# Minibinder design against a Streptomyces NO VEIN domain-containing protein

The target is a NO VEIN domain-containing protein from an unclassified Streptomyces.

Target sequence: MERQYGVPREESWKSGLRQHVLADGSGDDSLGYDFLIHDGDRTLLYEVKASTGDRGEFELGESEVERASHLRPDETYTIVYVTHVLDNTHRRITPLPNPFSAPGLAGYRLVGTAMRLRFELPPG

Starting binder sequence: QKYLIKLKSKKLLKLFLKKMKQAVKKRFGEEALESVKHLLDPDNEVIPTPEQQKIIDEADDEAQRAFIKEVRQ

Co-folded model of the target and the binder:
């Protein structure tokens, strides 16, 4: 029977997200992540990206790129993507892979503002 | 559906666009690069023609990989 915890294994990062929100998002912006969780010898780094809609896009700055691209062997880096952040009924929280990992390379596209307009504008 | 990452830093955007220029030159040659070079500027607002867009689109995968390789060093 898999109810030994009463909480799914994925709930640990949601607890970290709650603590981050309760701390008023305060932290060192130069870190390249918003909060972390220690899981045994592993360090799980999380970066929160919130949107009022669901357009599937977010920004990365220099600190996030530096941190996510230079992980120690015992570290992971996960994007916590929050859509409809102001709508309690439709809000969704989706963990996304590190953009600089093999799964991330398949699931992301880097864009600039002008390049976004040229590449990603849907035909209608 | 792929997720779009906007490079907030002008420094990072310039690096990505440098990789794009290199990828276009390698794949299509110098003349093709000259035809799109002005579009590969951080402040560009000109919309590419379909031919220019095809050049950029076909170089994009190599540029993405080269950028990622560079930032991981």
């Amino acid at each position: 029977m898999e109810r030994q915890y009463g909480v799914p294994r994925e709930e640990s990062w949601k607890s970290g997200l709650r603590q981050h929100v309760l701390a008023d998002g305060s932290g060192d912006d130069s870190l390249g992540y918003d909060f972390l969780i220690h899981d045994g010898d592993r360090t799980l780094l999380y970066e929160v990206k919130a949107s009022t809609g669901d357009r599937g896009e977010f920004e990365l700055g220099e600190s996030e790129v530096e941190r996510a691209s230079h992980l120690r062997p015992d570290e992971t880096y996960t994007i916590v993507y929050v859509t409809h952040v102001l709508d309690n009924t439709h809000r969704r929280i989706t963990p996304l892979p590190n953009p600089f990992s093999a799964p991330g390379l398949a699931g992301y596209r880097l864009v600039g503002t002008a390049m976004r307009l040229r590449f990603e504008l849907p035909p209608g | 559906q792929k997720y779009l990452i906007k490079l907030k830093s002008k420094k990072l955007l310039k690096l990505f666009l440098k990789k794009m220029k290199q990828a276009v030159k390698k794949r299509f040659g110098e003349e093709a690069l000259e035809s799109v070079k002005h579009l590969l500027d951080p402040d560009n607002e000109v919309i590419p023609t379909p031919e220019q867009q095809k050049i950029i689109d076909e170089a994009d995968d190599e540029a993405q990989r080269a950028f990622i390789k560079e930032v991981r060093q």

All structures here are predicted, and the effect of each mutation is inferred from computed models rather than measured.

## Round 1: L12F

After L12F, in the first helix, the binder is predicted to bind much more tightly. The leucine rests against the target's E62 and V65. Phenylalanine keeps both and extends to E66, while the neighboring binder residue K11 gains a salt bridge to E66. The broad ring plausibly covers more of this target helix, including the nonpolar stems of its glutamates. The binder's V71 loses contact with target V65, S69 and F100, but the balance is favorable, and L12F becomes the incumbent.

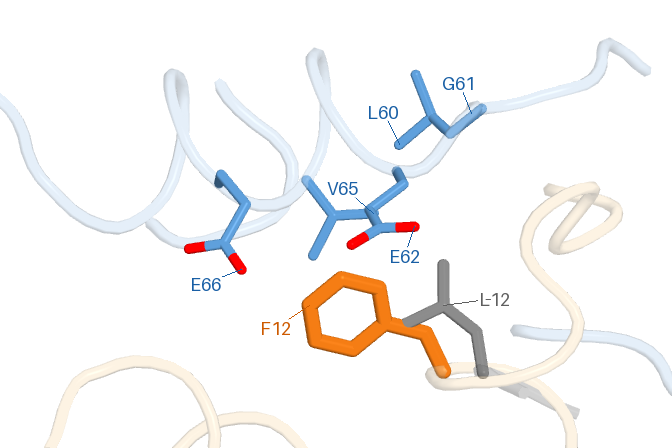
L12F beside target L60, G61, E62, V65 and E66, with the old side chain in gray, the new one in orange and target residues in blue. Here and below, any dashes link polar atoms that lie close in one sampled model; the text goes by what most predictions agree on, which may be fewer bonds.

## Round 2: F12K

Putting F12K into the incumbent is expected to weaken binding. The lysine still touches target E62 and V65, and it forms salt bridges with E62 and E66. However, the binder's K11 loses its own bridges to those glutamates. The new charge seems to take over its neighbor's partners at the cost of the ring's surface, so F12 stays.

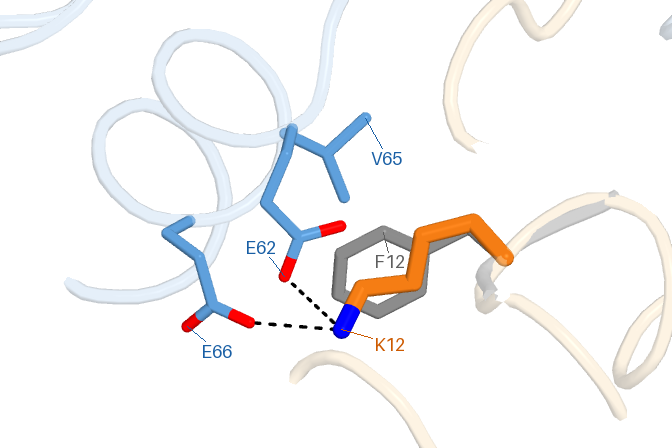
F12K with target E62, V65 and E66.

## Round 3: I5A

I5A, in the binder's strand, probably makes a far worse binder. The isoleucine sits among the target's F58, L60, P99, Y108 and L110, and its backbone hydrogen-bonds to R109 and V111. With alanine, the model finds no reliable placement for the binder. A methyl group cannot fill the same hydrophobic space, which suggests that the strand needs this side chain as an anchor. I5 is retained.

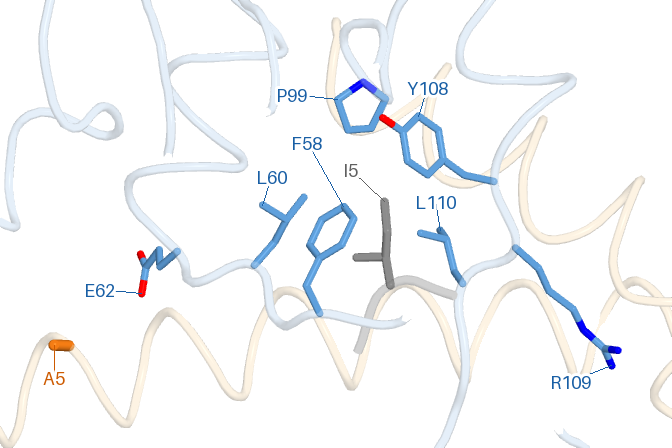
I5A laid onto the earlier design's pose, with target F58, L60, E62, P99, Y108, R109 and L110.

## Round 4: L39Q

The calculations indicate that L39Q, in the binder's second helix, strongly disfavors complex formation. L39 has no consistent contact with the target, yet the glutamine variant cannot be positioned with confidence. Interface contacts do not explain this, though the leucine may support the binder's own fold. The incumbent stands.

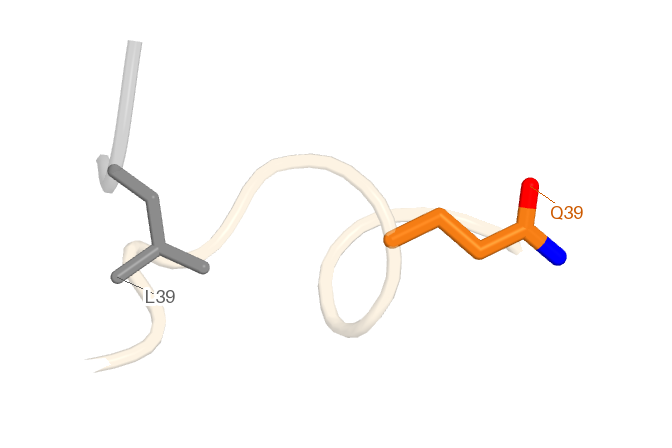
L39Q laid onto the earlier design's pose, with no target residue near enough to draw.

## Round 5: L13G

With L13G in its first helix, the binder is predicted to bind much more loosely. L13 only grazes the target's V111 and G112, and glycine makes no lasting contact. The whole binder shifts: its K2 leaves target G107 and Y108, and its Y3 leaves Y81. Glycine removes side-chain packing and tends to destabilize helices, so the damage may spread from the helix to the strand. L13 is kept.

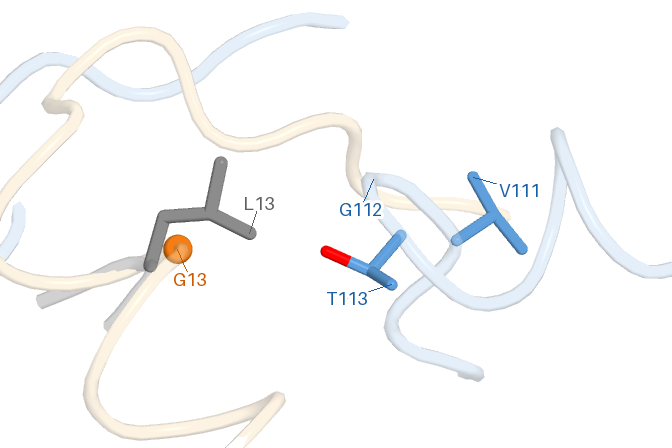
L13G with target V111, G112 and T113.

## Round 6: K6R

Adding K6R to the binder's strand is expected to tighten binding. The lysine forms a salt bridge with target E57, lies against E59 and V111, and pairs through its backbone with F58 and L60. Arginine preserves all of this and adds hydrogen bonds to the backbone of target G112 and T113. Its guanidinium group can donate in several directions, which probably lets it serve the acidic strand and the nearby loop together. K6R joins L12F in the incumbent.

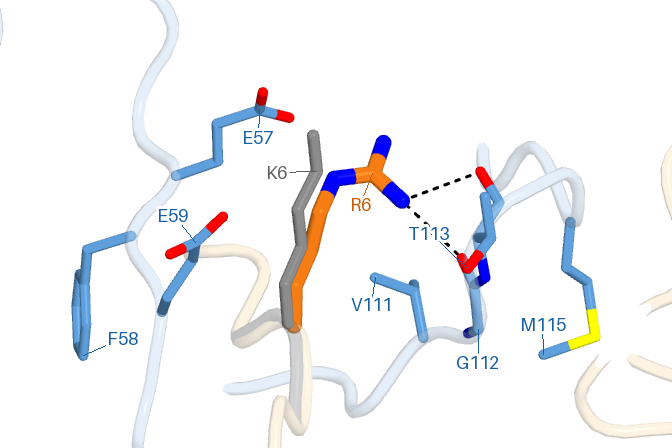
K6R with target E57, F58, E59, V111, G112, T113 and M115.

## Round 7: L4Q

L4Q, also in the strand, is expected to give a much poorer binder. The leucine contacts the target's E57, R109, V111, L117 and F119. Glutamine keeps the backbone hydrogen bonds to G56 and F58 and still touches E57 and V111, but loses R109, L117 and F119. A polar amide appears ill suited to this largely hydrophobic patch, even with the strand pairing intact. The mutation is dropped.

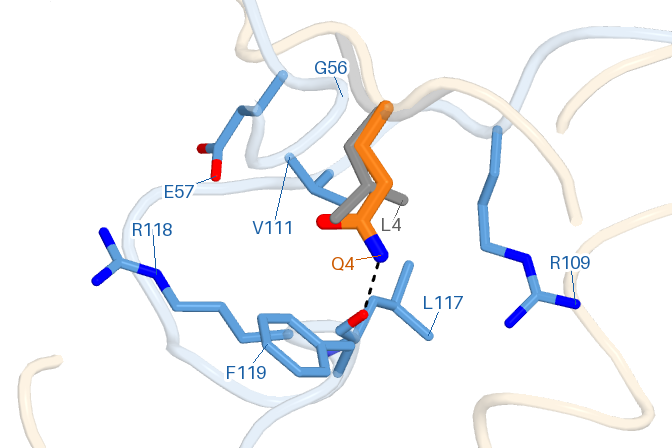
L4Q with target G56, E57, R109, V111, L117, R118 and F119.

## Round 8: F12M

In the model, F12M strongly disfavors the complex. Where phenylalanine spans target E62, V65 and E66, methionine touches only E62. The binder shifts, its S9 leaves E62, and salt bridges break between binder K11 and target E66 and between binder D57 and target R109. Hydrophobicity alone is evidently insufficient here, and the ring's breadth and rigidity may be what matter. The incumbent keeps F12.

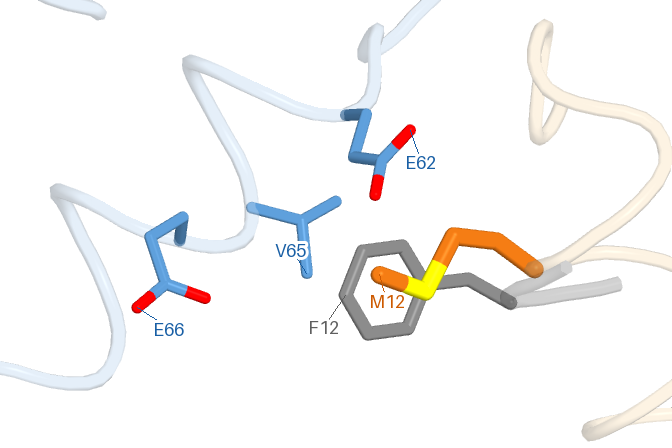
F12M with target E62, V65 and E66.

## Round 9: V71E

After V71E, near the end of the third helix, predicted binding is far weaker. In the incumbent, V71 hydrogen-bonds through its backbone to target H70. With glutamate, no dependable binding arrangement emerges. That backbone bond does not explain the loss, but the starting valine lies against target V65 and F100, and a carboxylate may be costly beside such nonpolar groups. V71 remains.

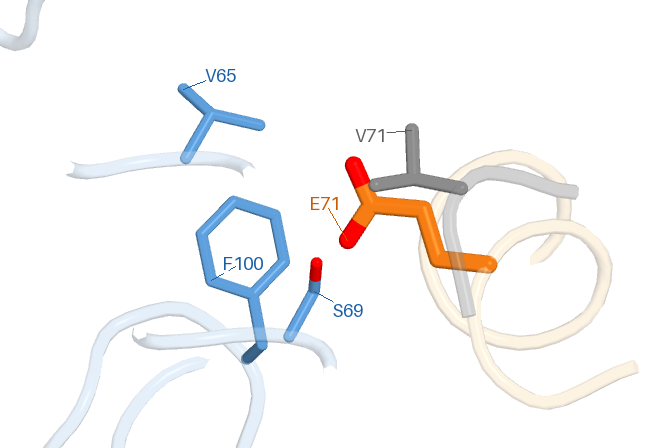
V71E laid onto the earlier design's pose, with target V65, S69 and F100.

## Round 10: R72Q

Introducing R72Q at the next position is predicted to strengthen binding. Both arginine and glutamine contact target S69 and hydrogen-bond to the backbone of F100, so the positive charge seems dispensable. The differences arise elsewhere. Binder R6 gains contact with target T113 and a hydrogen bond to the backbone of M115, and binder E45 meets A114, while binder Q64 loses a hydrogen bond to the backbone of L105. The local contacts do not show why these changes follow. R72Q is carried forward with L12F and K6R.

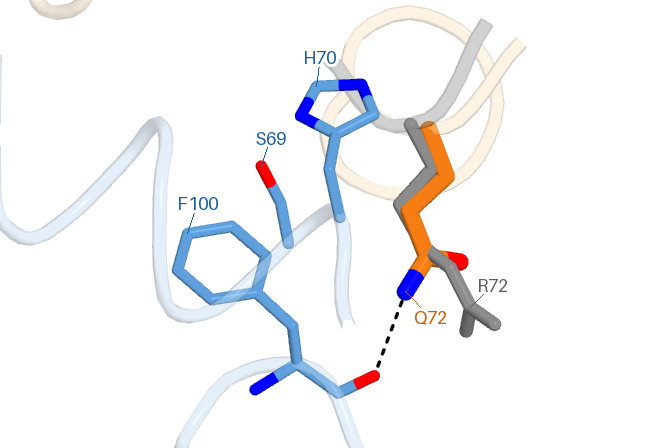
R72Q with target S69, H70 and F100.

## Round 11: K8R

K8R, in the loop after the binder's strand, probably yields a much worse binder. Arginine keeps the lysine's salt bridge to target E59 and backbone pairing with L60, but no longer lies closely against E59. Binder R6, E45 and I47 also lose their respective contacts with target M115, A114 and R116. The bulkier tip may fit poorly here and disturb the hold on that target loop, although the charge is unchanged. K8 stays.

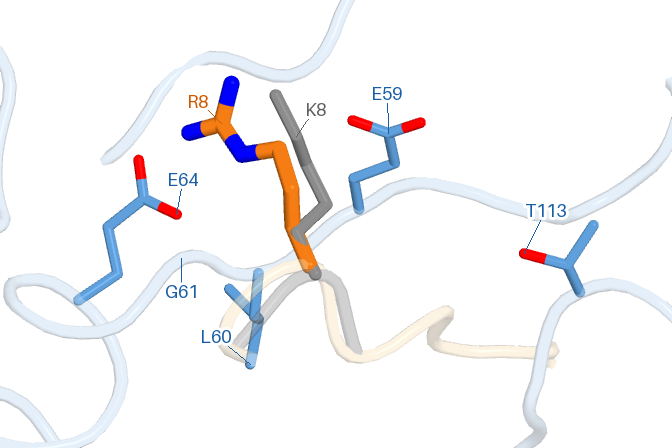
K8R with target E59, L60, G61, E64 and T113.

## Round 12: L4Q

The calculations indicate that L4Q, now tried with Q72 present, strongly disfavors complex formation. Glutamine keeps the backbone pairing and the contact with target E57, but trades R109 and F119 for V111 and R118. Binder R6 also loses contact with V111 and its hydrogen bonds to G112 and M115. In both backgrounds glutamine gives up R109 and F119, supporting the inference that this site needs a nonpolar side chain. L4 is retained.

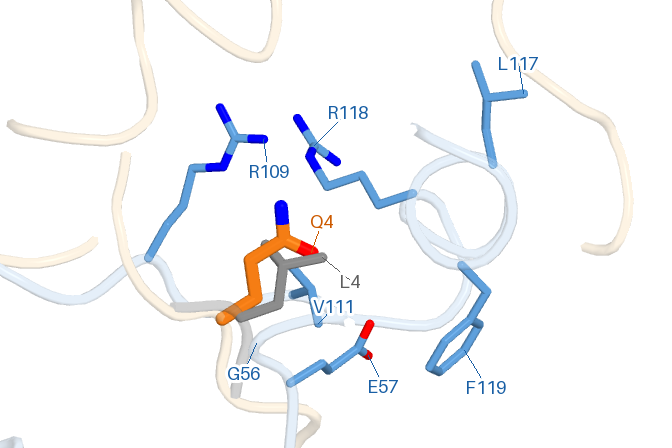
L4Q in the Q72 background, with target G56, E57, R109, V111, L117, R118 and F119.

## Round 13: I47L

After I47L, in the loop before its third helix, the binder is expected to bind about as before. Both isomers lie against the target's R116 and R118. These long side chains probably offer a forgiving surface that accepts either branching pattern. With no clear gain, the incumbent keeps I47.

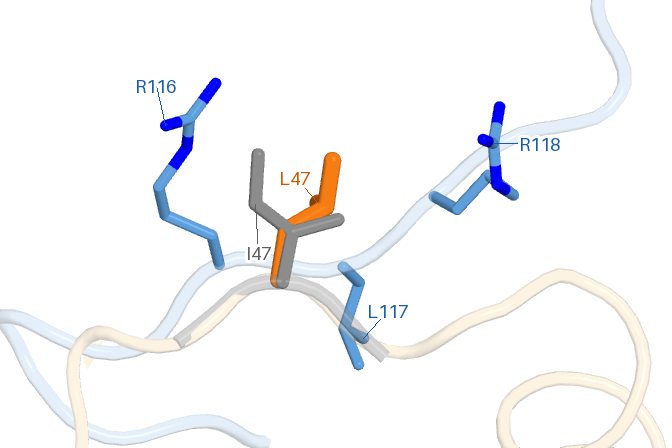
I47L with target R116, L117 and R118.

## Round 14: F12L

Applying F12L, which restores the starting residue, makes modelled binding much weaker. Leucine touches target E62 and V65 but falls short of E66, and binder K11 loses its salt bridge to E66. Binder V71 regains target V65 and F100, apparently without compensating. Of the residues tried at position 12, leucine and methionine miss E66, while lysine reaches it but displaces K11. Only phenylalanine both reaches E66 and preserves the K11 bridge, which may explain its advantage. F12 stays.

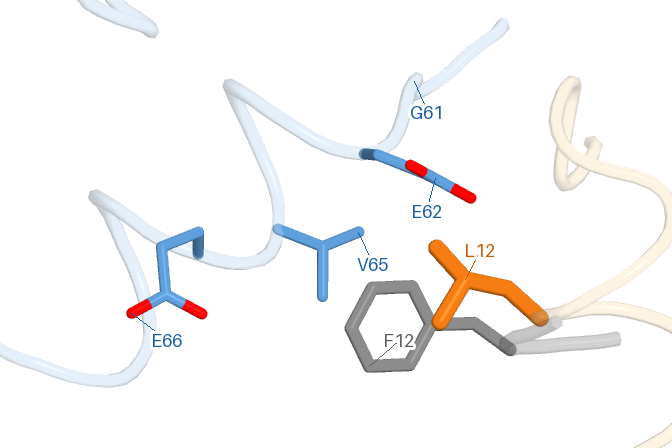
F12L with target G61, E62, V65 and E66.

## Round 15: E45Q

E45Q, in the binder loop that holds I47, is predicted to make a poorer binder. Glutamate contacts target A114, whereas glutamine only brushes R116. Binder I47 loses R116, and binder R6 loses its hydrogen bond to M115. The negative charge may help position this loop near the target's arginines, though E45 has no modelled salt bridge to them. The mutation is not kept.

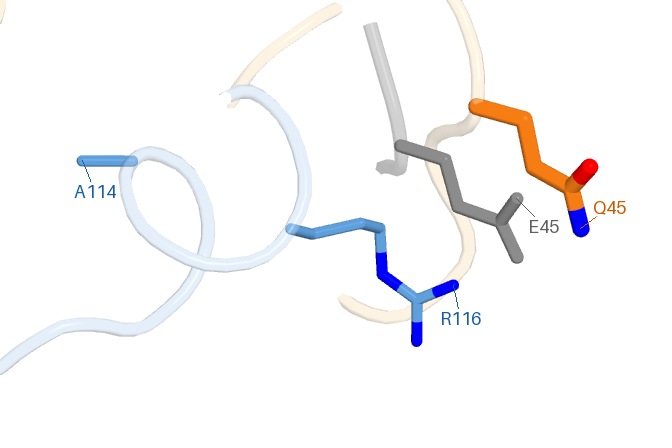
E45Q with target A114 and R116.

## Round 16: D43S

The model indicates that D43S, in the same loop, strongly disfavors the complex. Aspartate makes only glancing contact with target A114, and serine has no stable contact. Binder L40 gains target M115 while binder R6 loses T113. These small changes do not account for so large an effect. Aspartate often shapes turns by hydrogen-bonding to nearby backbone, and it may do so here. D43 remains.

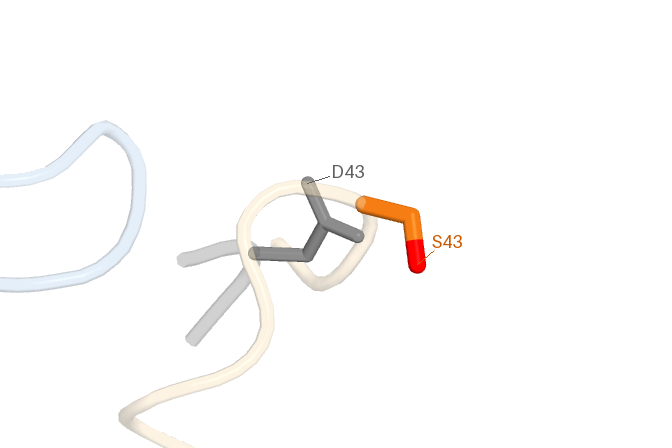
D43S, with no target residue near enough to draw.

## Round 17: Q72S

With Q72S, the binder is predicted to bind more loosely. Glutamine contacts target S69 and hydrogen-bonds to the backbone of F100, while serine only skims S69 and H70. Binder R6 also loses its contacts with target G112, T113 and M115. Arginine and glutamine both reach the F100 backbone, so serine is probably too short, although length does not explain why glutamine outperforms arginine. Q72 is kept.

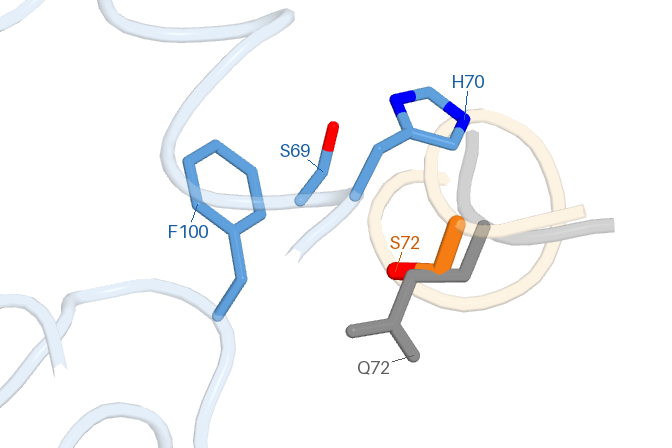
Q72S with target S69, H70 and F100.

## Round 18: D60E

Adding D60E to the binder's third helix is expected to weaken binding greatly. Glutamate preserves the salt bridge to target R109 but loses the aspartate's close packing against it. Binder L7 also loses its backbone pairing with target V111, and binder R6 and L13 lose T113 and G112, respectively. The extra methylene may force a geometry that loosens the end of the strand. The incumbent retains D60.

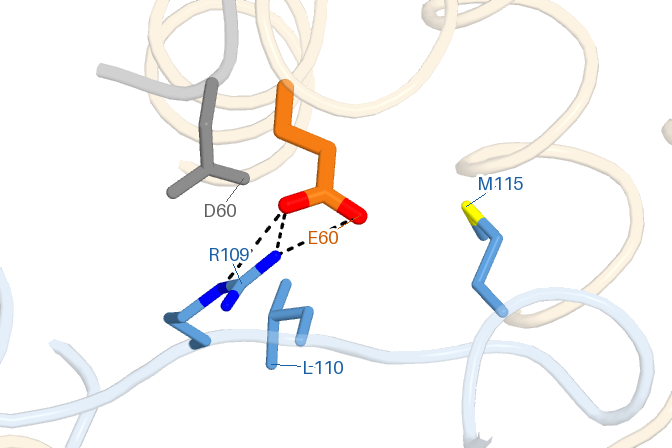
D60E with target R109, L110 and M115.

## Round 19: Q53D

Q53D, earlier in that helix, probably makes a far worse binder. Glutamine lies against target L117 and R118 and hydrogen-bonds to the R118 backbone. Aspartate contacts F119 instead and forms no salt bridge with R118. Binder R6 loses its hydrogen bonds to G112 and M115, and binder E45 loses A114. The shorter side chain, which cannot donate a hydrogen bond, seems unable to replace the amide. Q53 stays.

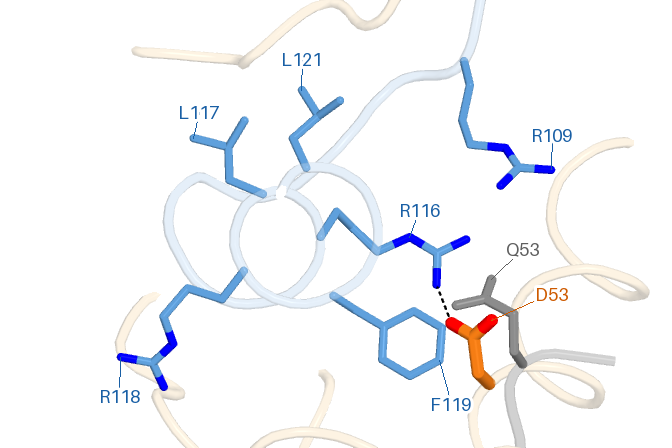
Q53D with target R109, R116, L117, R118, F119 and L121.

## The final design

The best design overall carries K6R, L12F and R72Q. It is predicted to bind far better than the starting binder, and its interface is modelled with confidence.

Final binder sequence: QKYLIRLKSKKFLKLFLKKMKQAVKKRFGEEALESVKHLLDPDNEVIPTPEQQKIIDEADDEAQRAFIKEVQQ

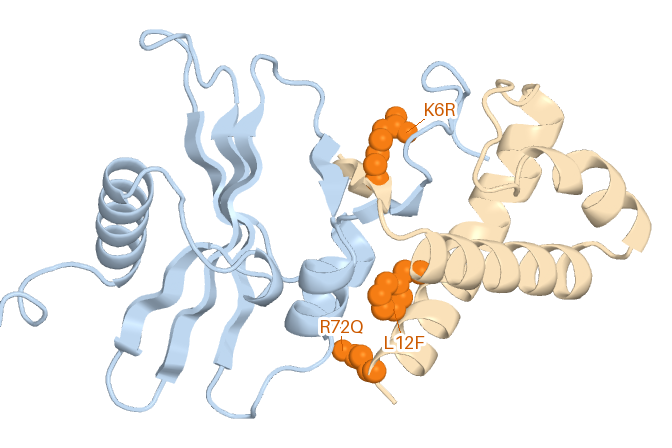
The final complex, with the target in pale blue, the binder in pale orange and side chains that differ from the start as orange spheres.

## What the predictions favor for this target

The predictions favor a binder strand, spanning roughly positions 3 to 8, that pairs with target G56 to L60 on one side and G107 to V111 on the other. It needs substantial hydrophobic side chains: I5 among target F58, L60, P99, Y108 and L110, and L4 against R109 and F119. Arginine is preferred at binder position 6, where it links target E57 to the backbone of the G112 to M115 loop, while lysine is preferred at position 8, beside E59.

Against the target helix bearing E62, V65 and E66, the models favor an aromatic ring at binder position 12, with K11 supplying the salt bridges. Along the binder's third helix, they favor glutamine at 53 for the target's R118 backbone, the short acid D60 for R109, uncharged V71, and glutamine at 72 for the F100 backbone. Binder position 47 accepts isoleucine or leucine against target R116 and R118.

The changes to avoid are shrinking I5, making L4 polar, placing an acid at 71, and assuming that equal charge means equal fit, as K8R and D60E illustrate. Binder L13, L39, D43 and E45 are also best preserved. They touch the target little or not at all, yet each replacement tried is predicted to weaken binding, possibly because they hold the contacting parts of the binder in place.